User: The target is the ethyl tert-butyl ether degradation protein EthD, from the Terrabacteria group.

Target sequence: MYRLTVLYPPPVDPDHFRTYYEEKHLPLARRLPNLRAMTYSLAVTGLARESPYFAIWAADFESAEVMQEALDSAVGRQLTADVPNYATGGALILHYPLHND

Starting antibody Fv, numbered sequentially along each chain: VH: DVQLQESGPSLVKPSQTLSLTCSVTGDTSDIYYWSWIRKFPGNRLEYMGFVTKSGFPLYNPSLKSRISITRDTSKNQYYLDLNSVTTEDTATYYCANGQLDYWGQGTLVTVSA VL: DIVLTQSPATLSVTPGNSVSLSCRASQSVFPVLHWYQQKSHESPRLLIKYADERVSGIPSRFSGSGSGTDFTLSINSVETEDFGMYFCQQGFYPPFTFGGGTKLEIK

Computed backbone of the complex, before any changes:
């Protein structure tokens, strides 16, 4: 399994982020081709310090190649283009293999 | 369709505050923030910042504490204040929606003694 | 800040010939790169959004390509009305940034 993760620093308008994300962005994200799992939270809390992130999203794919094909798709391009409509604090985008233990 | 129109003074003296108004008409239901952009002599564009409909601003760090972008939703107007201007602030000022696909006509502001 | 470097700064072309304008980003902006034309005394006009999507009403001789950090605006068979300034703009990381522009002029 291969994971794509987005970490969102605090936006300037948190209420807009929550509303837009759930009503507009996530429905589009669920249409990514070959998506194996998708999770998110809008309630990210730091354990010992204030979290530098407001929100987190993660999606799992069979492989790095499958993830890249999804990002290059029409839906993937629309999804990337949509981020500035709500993520005024930016977005840190990470991807990595998952190992089972 | 959305239409934007800048208004304000064309001449401002150094050290004063430059104040501009953007008046907006049309369907704004899919527009979430409103931007100010300026074009210097020599054709360089600078994104100055935006304000959301809820009144939260984000500013270009290069303008730091000199800039204020605000709004009046009852008038459908968006405002730019730029403090302590110098001749280097001489530019054509534009308002635009957040995606920059709707632009005002622009207003030239000259900062001169 | 995301720096967009446009090259060349000036491009001289005979009408009828084809040209390519370059925009390079200091880090990936994915496909969220837009191209504008600005003629003297006019507001910027959006030509291409999201690297390769031509805006309705823009002539088909304009096309865009690229992703990540390297982007190109192509104009096939330049017409006299195409002369002016061309700017790229990244739309992924607020506050957004513009390239320094390419002036397209008659040779």
């Amino acid at each position: 399994m291969y994971r794509l993760t987005v970490l969102y620093p605090p936006p300037v308008d948190p209420d807009h982020f929550r509303t837009y994300y759930e009503e507009k962005h996530l429905p589009l994200a669920r249409r990514l081709p070959n998506l194996r799992a998708m999770t998110y939270s809008l309630a990210v809390t730091g354990l010992a310090r204030e979290s530098p992130y407001f929100a987190i999203w993660a999606a799992d794919f069979e492989s790095a190649e499958v993830m890249q094909e999804a990002l290059d798709s029409a839906v993937g391009r629309q999804l990337t283009a949509d981020v500035p409509n709500y993520a005024t604090g930016g977005a840190l985008i990470l991807h990595y293999p998952l190992h089972n233990d | 369709d959305v239409q934007l129109q800048e208004s304000g003074p064309s001449l401002v003296k150094p050290s004063q505050t430059l104040s501009l108004t953007c008046s907006v008409t049309g369907d704004t239901s899919d527009i979430y923030y409103w931007s100010w952009i300026r074009k210097f002599p020599g054709n360089r564009l600078e994104y100055m910042g935006f304000v959301t409909k809820s009144g939260f601003p984000l500013y270009n760090p290069s303008l730091k504490s000199r800039i204020s972008i605000t709004r009046d939703t009852s008038k459908n107007q968006y405002y730019l204040d730029l403090n302590s201007v110098t001749t280097e602030d001489t530019a054509t000022y534009y308002c635009a929606n957040g995606q920059l696909d709707y632009w005002g006509q622009g207003t030239l502001v000259t900062v001169s003694a | 800040d995301i720096v967009l470097t446009q090259s060349p700064a000036t491009l001289s072309v005979t009408p009828g010939n084809s040209v390519s304008l370059s925009c390079r980003a200091s880090q990936s902006v994915f496909p969220v790169l837009h191209w504008y034309q600005q003629k003297s005394h006019e507001s910027p006009r959006l030509l291409i959004k999201y690297a390769d999507e031509r805006v309705s009403g823009i002539p088909s001789r304009f096309s865009g390509s690229g992703s990540g950090t390297d982007f190109t605006l192509s104009i096939n068979s330049v017409e006299t009305e195409d002369f002016g300034m061309y700017f790229c703009q990244q739309g992924f990381y607020p506050p957004f940034t513009f390239g320094g522009g390419t002036k397209l002029e008659i040779k």

Expert: All structures and binding effects discussed here are computed predictions, not experimental measurements.

User: The first step is H:F56L, with H: and L: marking the antibody's heavy and light chains and target residues left unprefixed. What happens?

Expert: The design ranks about the same, so the start remains the running best. In CDR-H2, H:Phe56 lies against the target's Val12 and Asp13, and leucine keeps both contacts. An aromatic ring seems unnecessary here.

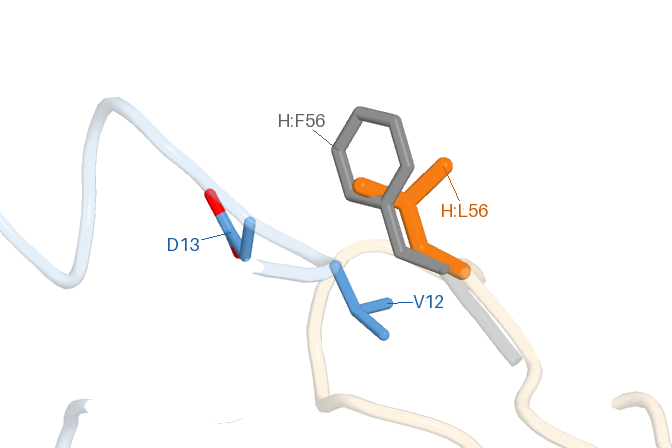
H:F56L near Val12 and Asp13, with the old side chain in gray, the new one in orange and target residues in blue. Here and below, any dashes link polar atoms that lie close in one sampled model; only those that persist from model to model count as bonds in the text.

User: What about H:S54R, in the same loop?

Expert: The ranking holds level, and serine stays. H:Ser54 hydrogen-bonds to Asp13, whereas arginine forms salt bridges with Asp13 and Asp15. The charges are complementary, but the cost of desolvating them and ordering a long side chain may cancel the benefit.

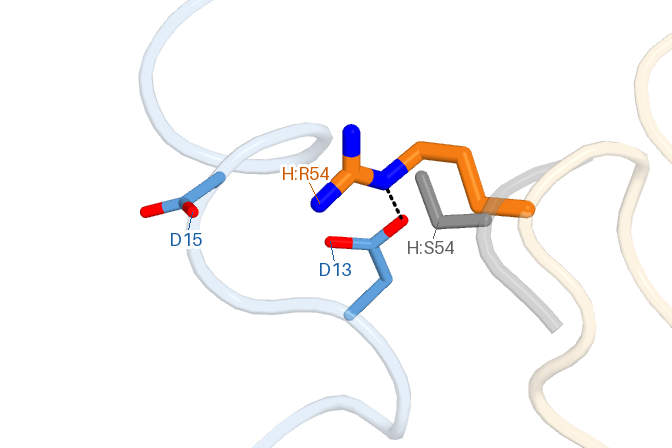
H:S54R with the target's Asp13 and Asp15.

User: How does L:P94Y in CDR-L3 fare?

Expert: It ranks far better and becomes the running best. L:Pro94 rests against Thr88. Tyrosine keeps that contact and adds a hydrogen bond to the backbone of Pro84, which proline cannot donate. This pairing of a broad ring with a polar tip probably explains the gain, which comes even though H:Ser54 loses its bond to Asp13.

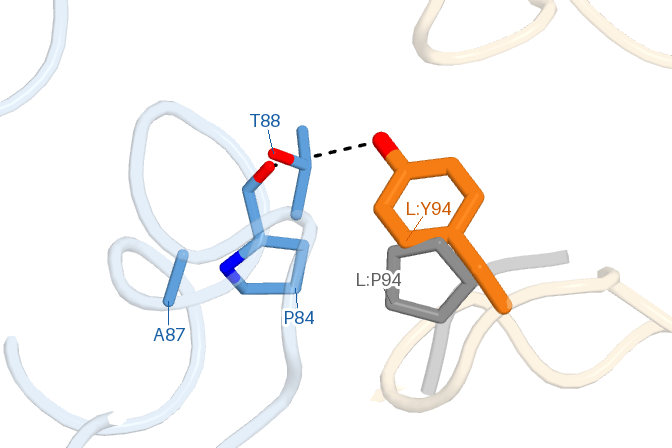
L:P94Y beside the target's Pro84, Ala87 and Thr88.

User: With L:Tyr94 in place, what do H:F56A and H:P57F do together?

Expert: The pair ranks better, and both are carried forward. H:Ala56 still meets Val12 and Asp13, while H:Phe57 only grazes Val12, as proline did. The contact changes are elsewhere: H:Tyr32 and H:Ser54 gain hydrogen bonds to Asp13, and H:Tyr32 leaves Tyr20. The loop may settle more comfortably around the aspartate, but neither substitution can be credited alone.

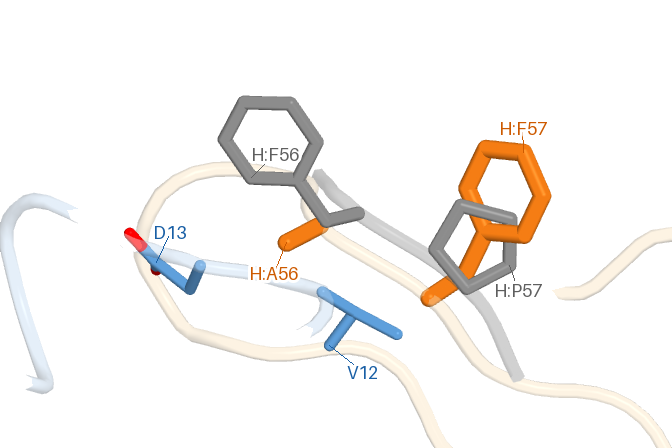
H:F56A and H:P57F near the target's Val12 and Asp13.

User: Next come H:L58I and L:D52G. What is the result?

Expert: This variant ranks far worse, and both are dropped. H:Ile58 keeps the leucine's contact with Val12 and also reaches Thr88. In CDR-L2, glycine removes the salt bridge from L:Asp52 to Arg77, and a backbone hydrogen bond between L:Tyr50 and Arg77 goes too. Losing hold of that arginine is the likelier cause, though the substitutions are not tested separately.

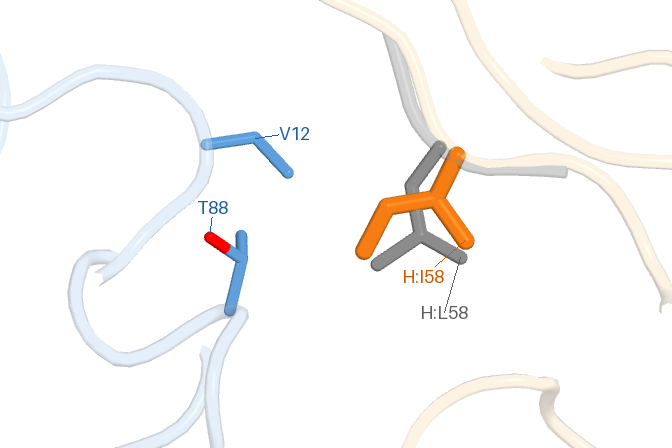
H:L58I with the target's Val12 and Thr88.

User: And H:F50P?

Expert: It ranks far worse and is discarded. H:Phe50, at the base of CDR-H2, sits against Val12 and Thr88. With proline, the prediction finds no reliable binding arrangement, so there are no new contacts to describe. Proline removes a large nonpolar surface and may also distort the strand that supports the loop.

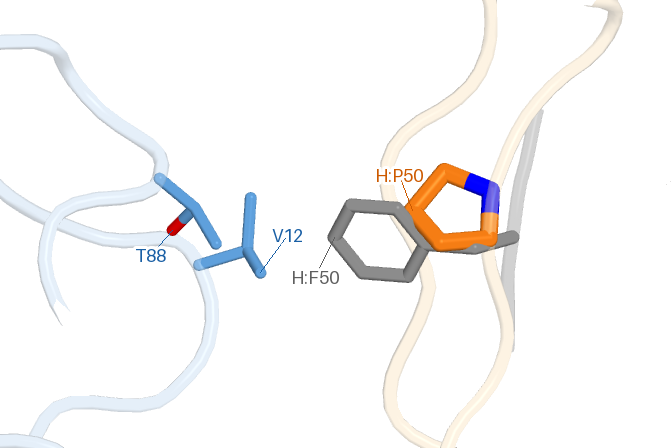
H:F50P laid onto the earlier design's pose, with the target's Val12 and Thr88.

User: What does L:Y94M do?

Expert: The design ranks far worse, so tyrosine stays. In the running best, L:Tyr94 lies against Pro84 and Thr88 and bonds to the Pro84 backbone. Methionine only brushes Thr88. H:Tyr33 also loses its hydrogen bond to the Asn85 backbone and its contacts with Asn85 and Thr88, while H:Tyr32 gains some contact with Asp13. A flexible side chain with no donor appears unable to hold this patch together.

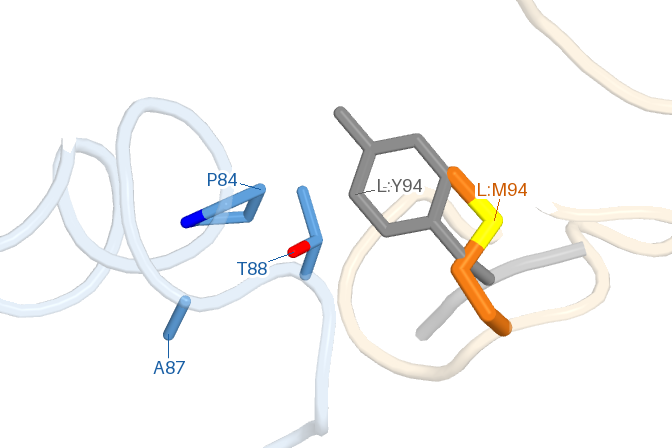
L:Y94M near the target's Pro84, Ala87 and Thr88.

User: Where does H:F57Y land?

Expert: It ranks about level with the running best, which keeps phenylalanine. Either ring makes only glancing contact with Val12, so the added hydroxyl seems to have nothing to engage.

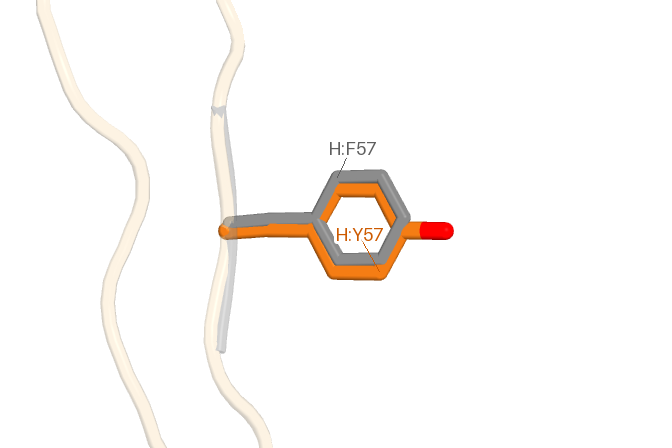
H:F57Y, with no target residue close enough to be drawn.

User: What about L:G91S in CDR-L3?

Expert: That ranks worse and is not kept. Glycine and serine both just skim Pro84, so the contacts do not explain the drop. The loop may need glycine's small size or backbone freedom.

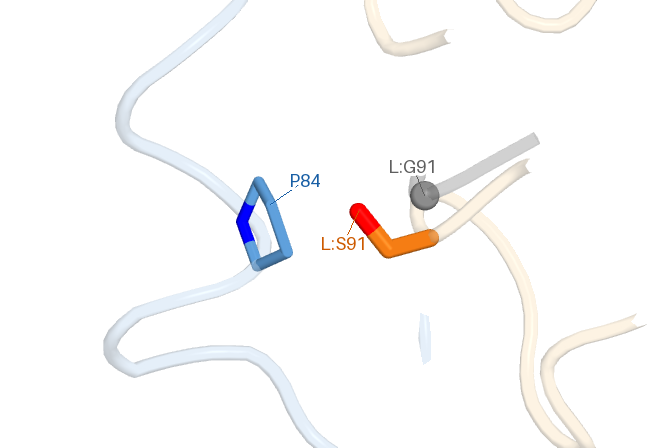
L:G91S next to the target's Pro84.

User: How does H:S54W compare?

Expert: It ranks far worse, leaving serine in place. Tryptophan trades the hydrogen bond to Asp13 for a faint touch. Farther away, H:Tyr33 loses its close fit against Asn85, and L:Tyr50 its backbone bond to Arg77. Since the long, flexible arginine is tolerated in the starting design, the trouble may be a rigid, bulky ring that shifts the whole interface.

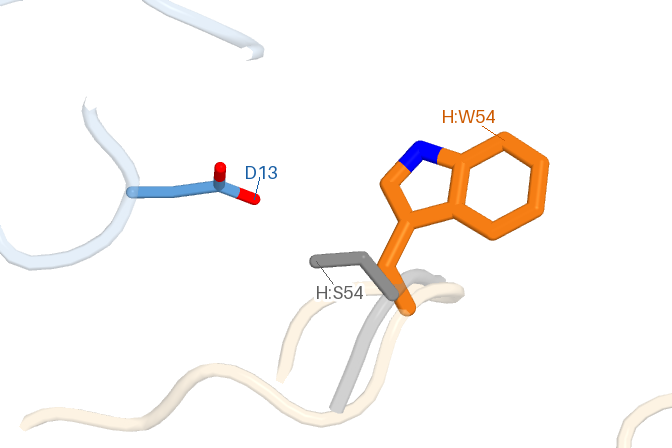
H:S54W beside the target's Asp13.

User: What happens with L:F30Y and L:Y94L together?

Expert: They rank far worse, and neither is adopted. In CDR-L1, L:Tyr30 keeps the phenylalanine's contacts with Thr80 and Ile93. L:Leu94 still meets Thr88 but gives up Pro84, hydrogen bond included. H:Tyr33 again loosens from Asn85, and the L:Tyr50 bond to Arg77 disappears. The resemblance to the methionine result points toward L:Y94L, although L:F30Y may contribute.

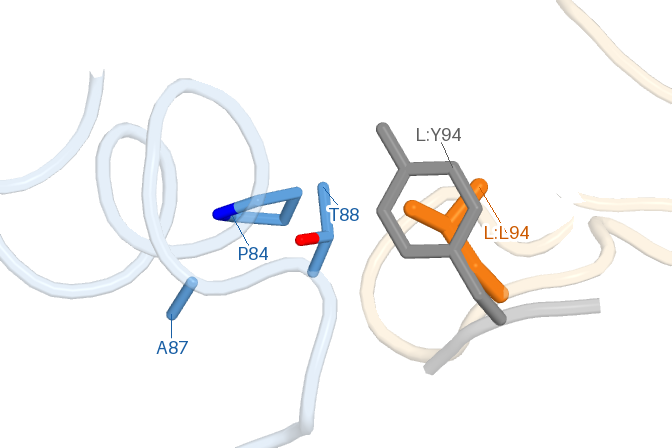
L:Y94L near the target's Pro84, Ala87 and Thr88.

User: And L:P31F, also in CDR-L1?

Expert: This ranks better and joins the running best. L:Pro31 reaches only Thr80, whereas phenylalanine spreads across Arg77, Thr80 and Ala81 on one face of a target helix. A flat ring suits the methyl groups of threonine and alanine and the aliphatic stem of arginine, so added surface burial is a plausible reason. H:Thr52 also gains a hydrogen bond to Asp13.

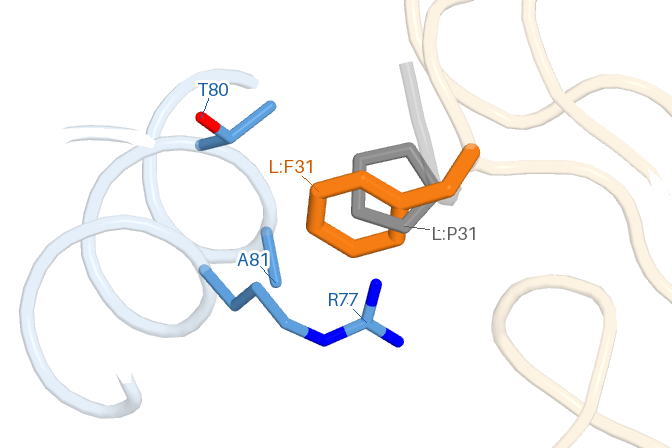
L:P31F with the target's Arg77, Thr80 and Ala81.

User: From that design, what does L:F92L do?

Expert: It ranks worse, so phenylalanine remains. In CDR-L3, L:Phe92 spans Thr80, Val83 and Pro84, but leucine retains only Val83, and the H:Thr52 bond to Asp13 is lost. Leucine is nonpolar too, yet appears too small to cover this stretch of helix.

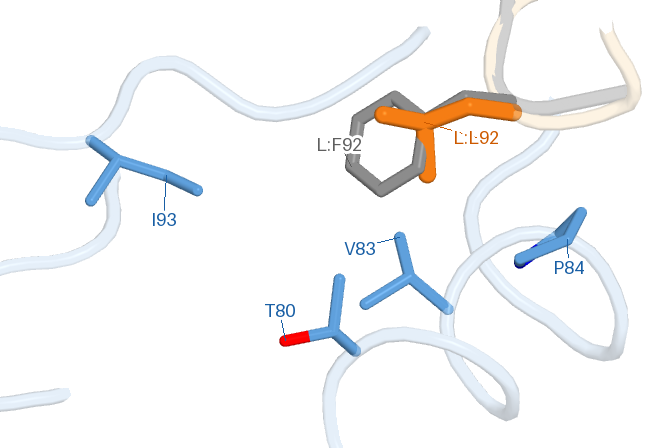
L:F92L among the target's Thr80, Val83, Pro84 and Ile93.

User: How about L:Y94F?

Expert: The variant ranks far worse and is set aside. Phenylalanine lacks only the hydroxyl, yet it keeps no lasting contact with Pro84, Thr88 or any other target residue. H:Tyr33 also lets go of Asn85 and Thr88. This suggests that the bond to the Pro84 backbone anchors the tyrosine ring, which in turn helps position the heavy chain.

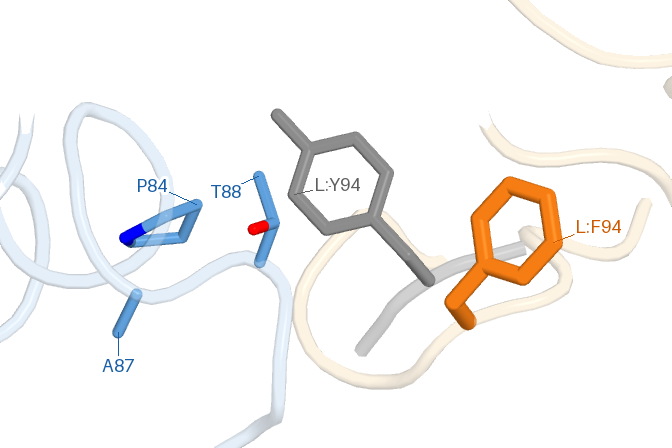
L:Y94F near the target's Pro84, Ala87 and Thr88.

User: What is the effect of L:D52N?

Expert: The ranking is essentially unchanged, and aspartate stays. Asparagine replaces the salt bridge to Arg77 with a hydrogen bond. A neutral acceptor therefore seems sufficient, consistent with the drop for the earlier glycine-containing pair, where this position offers the arginine nothing.

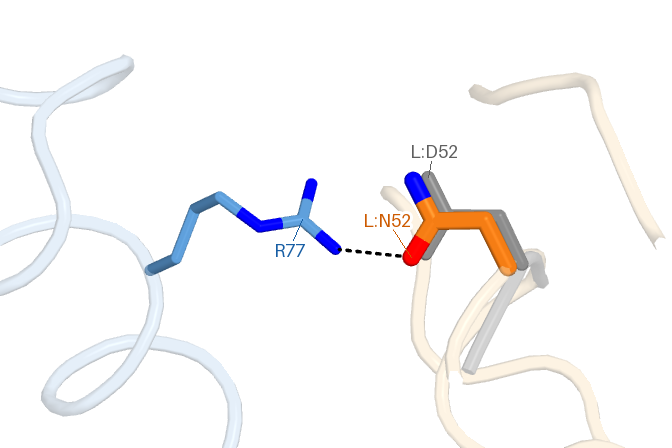
L:D52N facing the target's Arg77.

User: And L:Y93V in CDR-L3?

Expert: It ranks worse and is left out. L:Tyr93 touches Ala91 only lightly, and valine makes no persistent contact. Neighboring L:Phe92 also slips off Pro84, so the tyrosine may matter mainly by supporting the loop's shape.

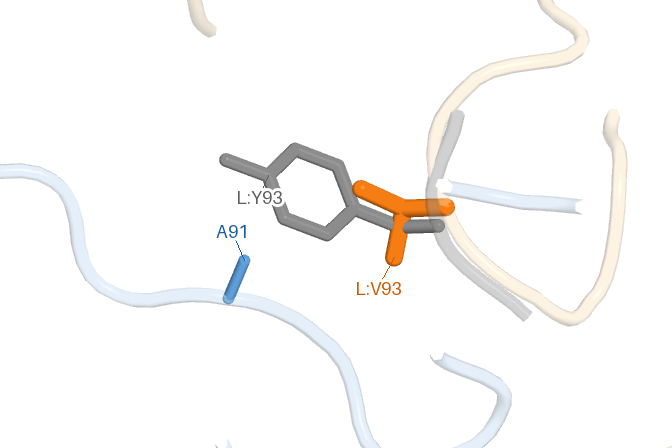
L:Y93V near the target's Ala91.

User: What do L:F92W and L:Y94S give together?

Expert: The combination ranks worse, and the running best stands. L:Trp92 keeps Thr80, Val83 and Pro84 and extends to Ile93. L:Ser94 has a hydroxyl but is apparently too short to reach the Pro84 backbone, and it merely grazes Thr88. H:Tyr33 again loses Asn85. The drop is milder than with the other replacements of L:Tyr94, so tryptophan may partly compensate, but it is not tested alone.

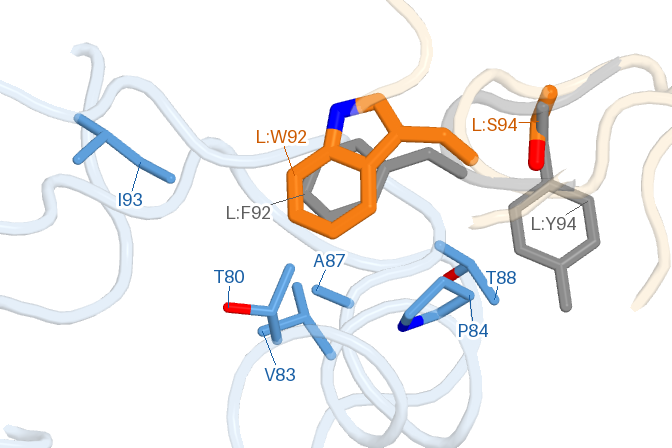
L:F92W and L:Y94S with the target's Thr80, Val83, Pro84, Ala87, Thr88 and Ile93.

User: How do H:Y32T and L:F31G fare?

Expert: They rank worse and are not carried forward. In CDR-H1, H:Tyr32 bonds to Asp13 and leans on His16, while L:Phe31 covers Arg77, Thr80 and Ala81. Neither small replacement stays in contact with the target, and H:Tyr33 loses Asn85 and Thr88. Both rings probably contribute, but their shares cannot be separated.

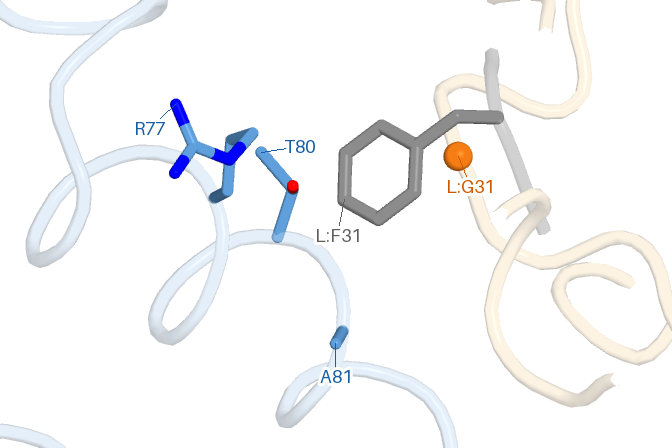
L:F31G near the target's Arg77, Thr80 and Ala81.

User: Which design is best overall?

Expert: The one carrying H:F56A, H:P57F, L:P31F and L:P94Y. It ranks far better than the start, and its interface is predicted with confidence.

Final sequence: VH: DVQLQESGPSLVKPSQTLSLTCSVTGDTSDIYYWSWIRKFPGNRLEYMGFVTKSGAFLYNPSLKSRISITRDTSKNQYYLDLNSVTTEDTATYYCANGQLDYWGQGTLVTVSA VL: DIVLTQSPATLSVTPGNSVSLSCRASQSVFFVLHWYQQKSHESPRLLIKYADERVSGIPSRFSGSGSGTDFTLSINSVETEDFGMYFCQQGFYYPFTFGGGTKLEIK

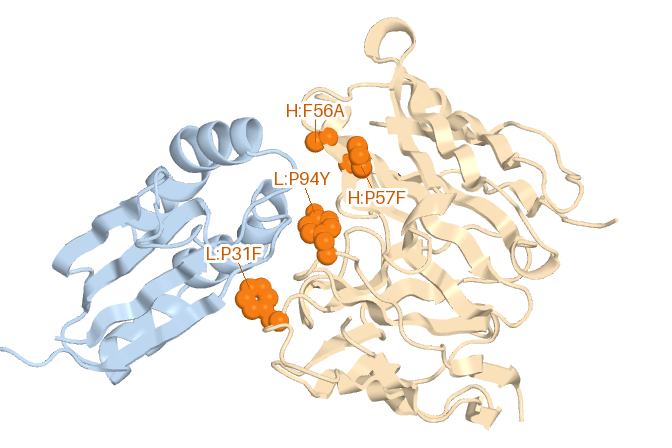
The whole final complex, with the target in pale blue, the binder in pale orange and side chains that differ from the start as orange spheres.

User: What does this target want from a binder?

Expert: The predictions favor aromatic coverage of the target's surface from Arg77 to Thr88, anchored by well-placed hydrogen bonds. The clearest preference is for L:Tyr94, whose ring meets Pro84 and Thr88 while its hydroxyl appears to secure the Pro84 backbone. Beside it, H:Tyr33 and H:Gln99 engage Asn85. L:Phe31 and L:Phe92 supply broad rings along the helix, flanked by L:Phe30 and L:Tyr50, and Arg77 is suited by aspartate or asparagine at L:52.

On the other side, the favored design surrounds Asp13 with hydroxyls from H:Tyr32, H:Thr52 and H:Ser54, and covers Val12 with the nonpolar H:Phe50 and H:Leu58. H:56 does not need a ring, and H:57 accepts phenylalanine or tyrosine.

The predictions argue against replacing L:Tyr94, even with phenylalanine, shrinking the rings at L:92 or L:93, putting serine in place of L:Gly91, or introducing proline at H:50 or tryptophan at H:54. Less directly, they also discourage leaving Arg77 without a polar partner.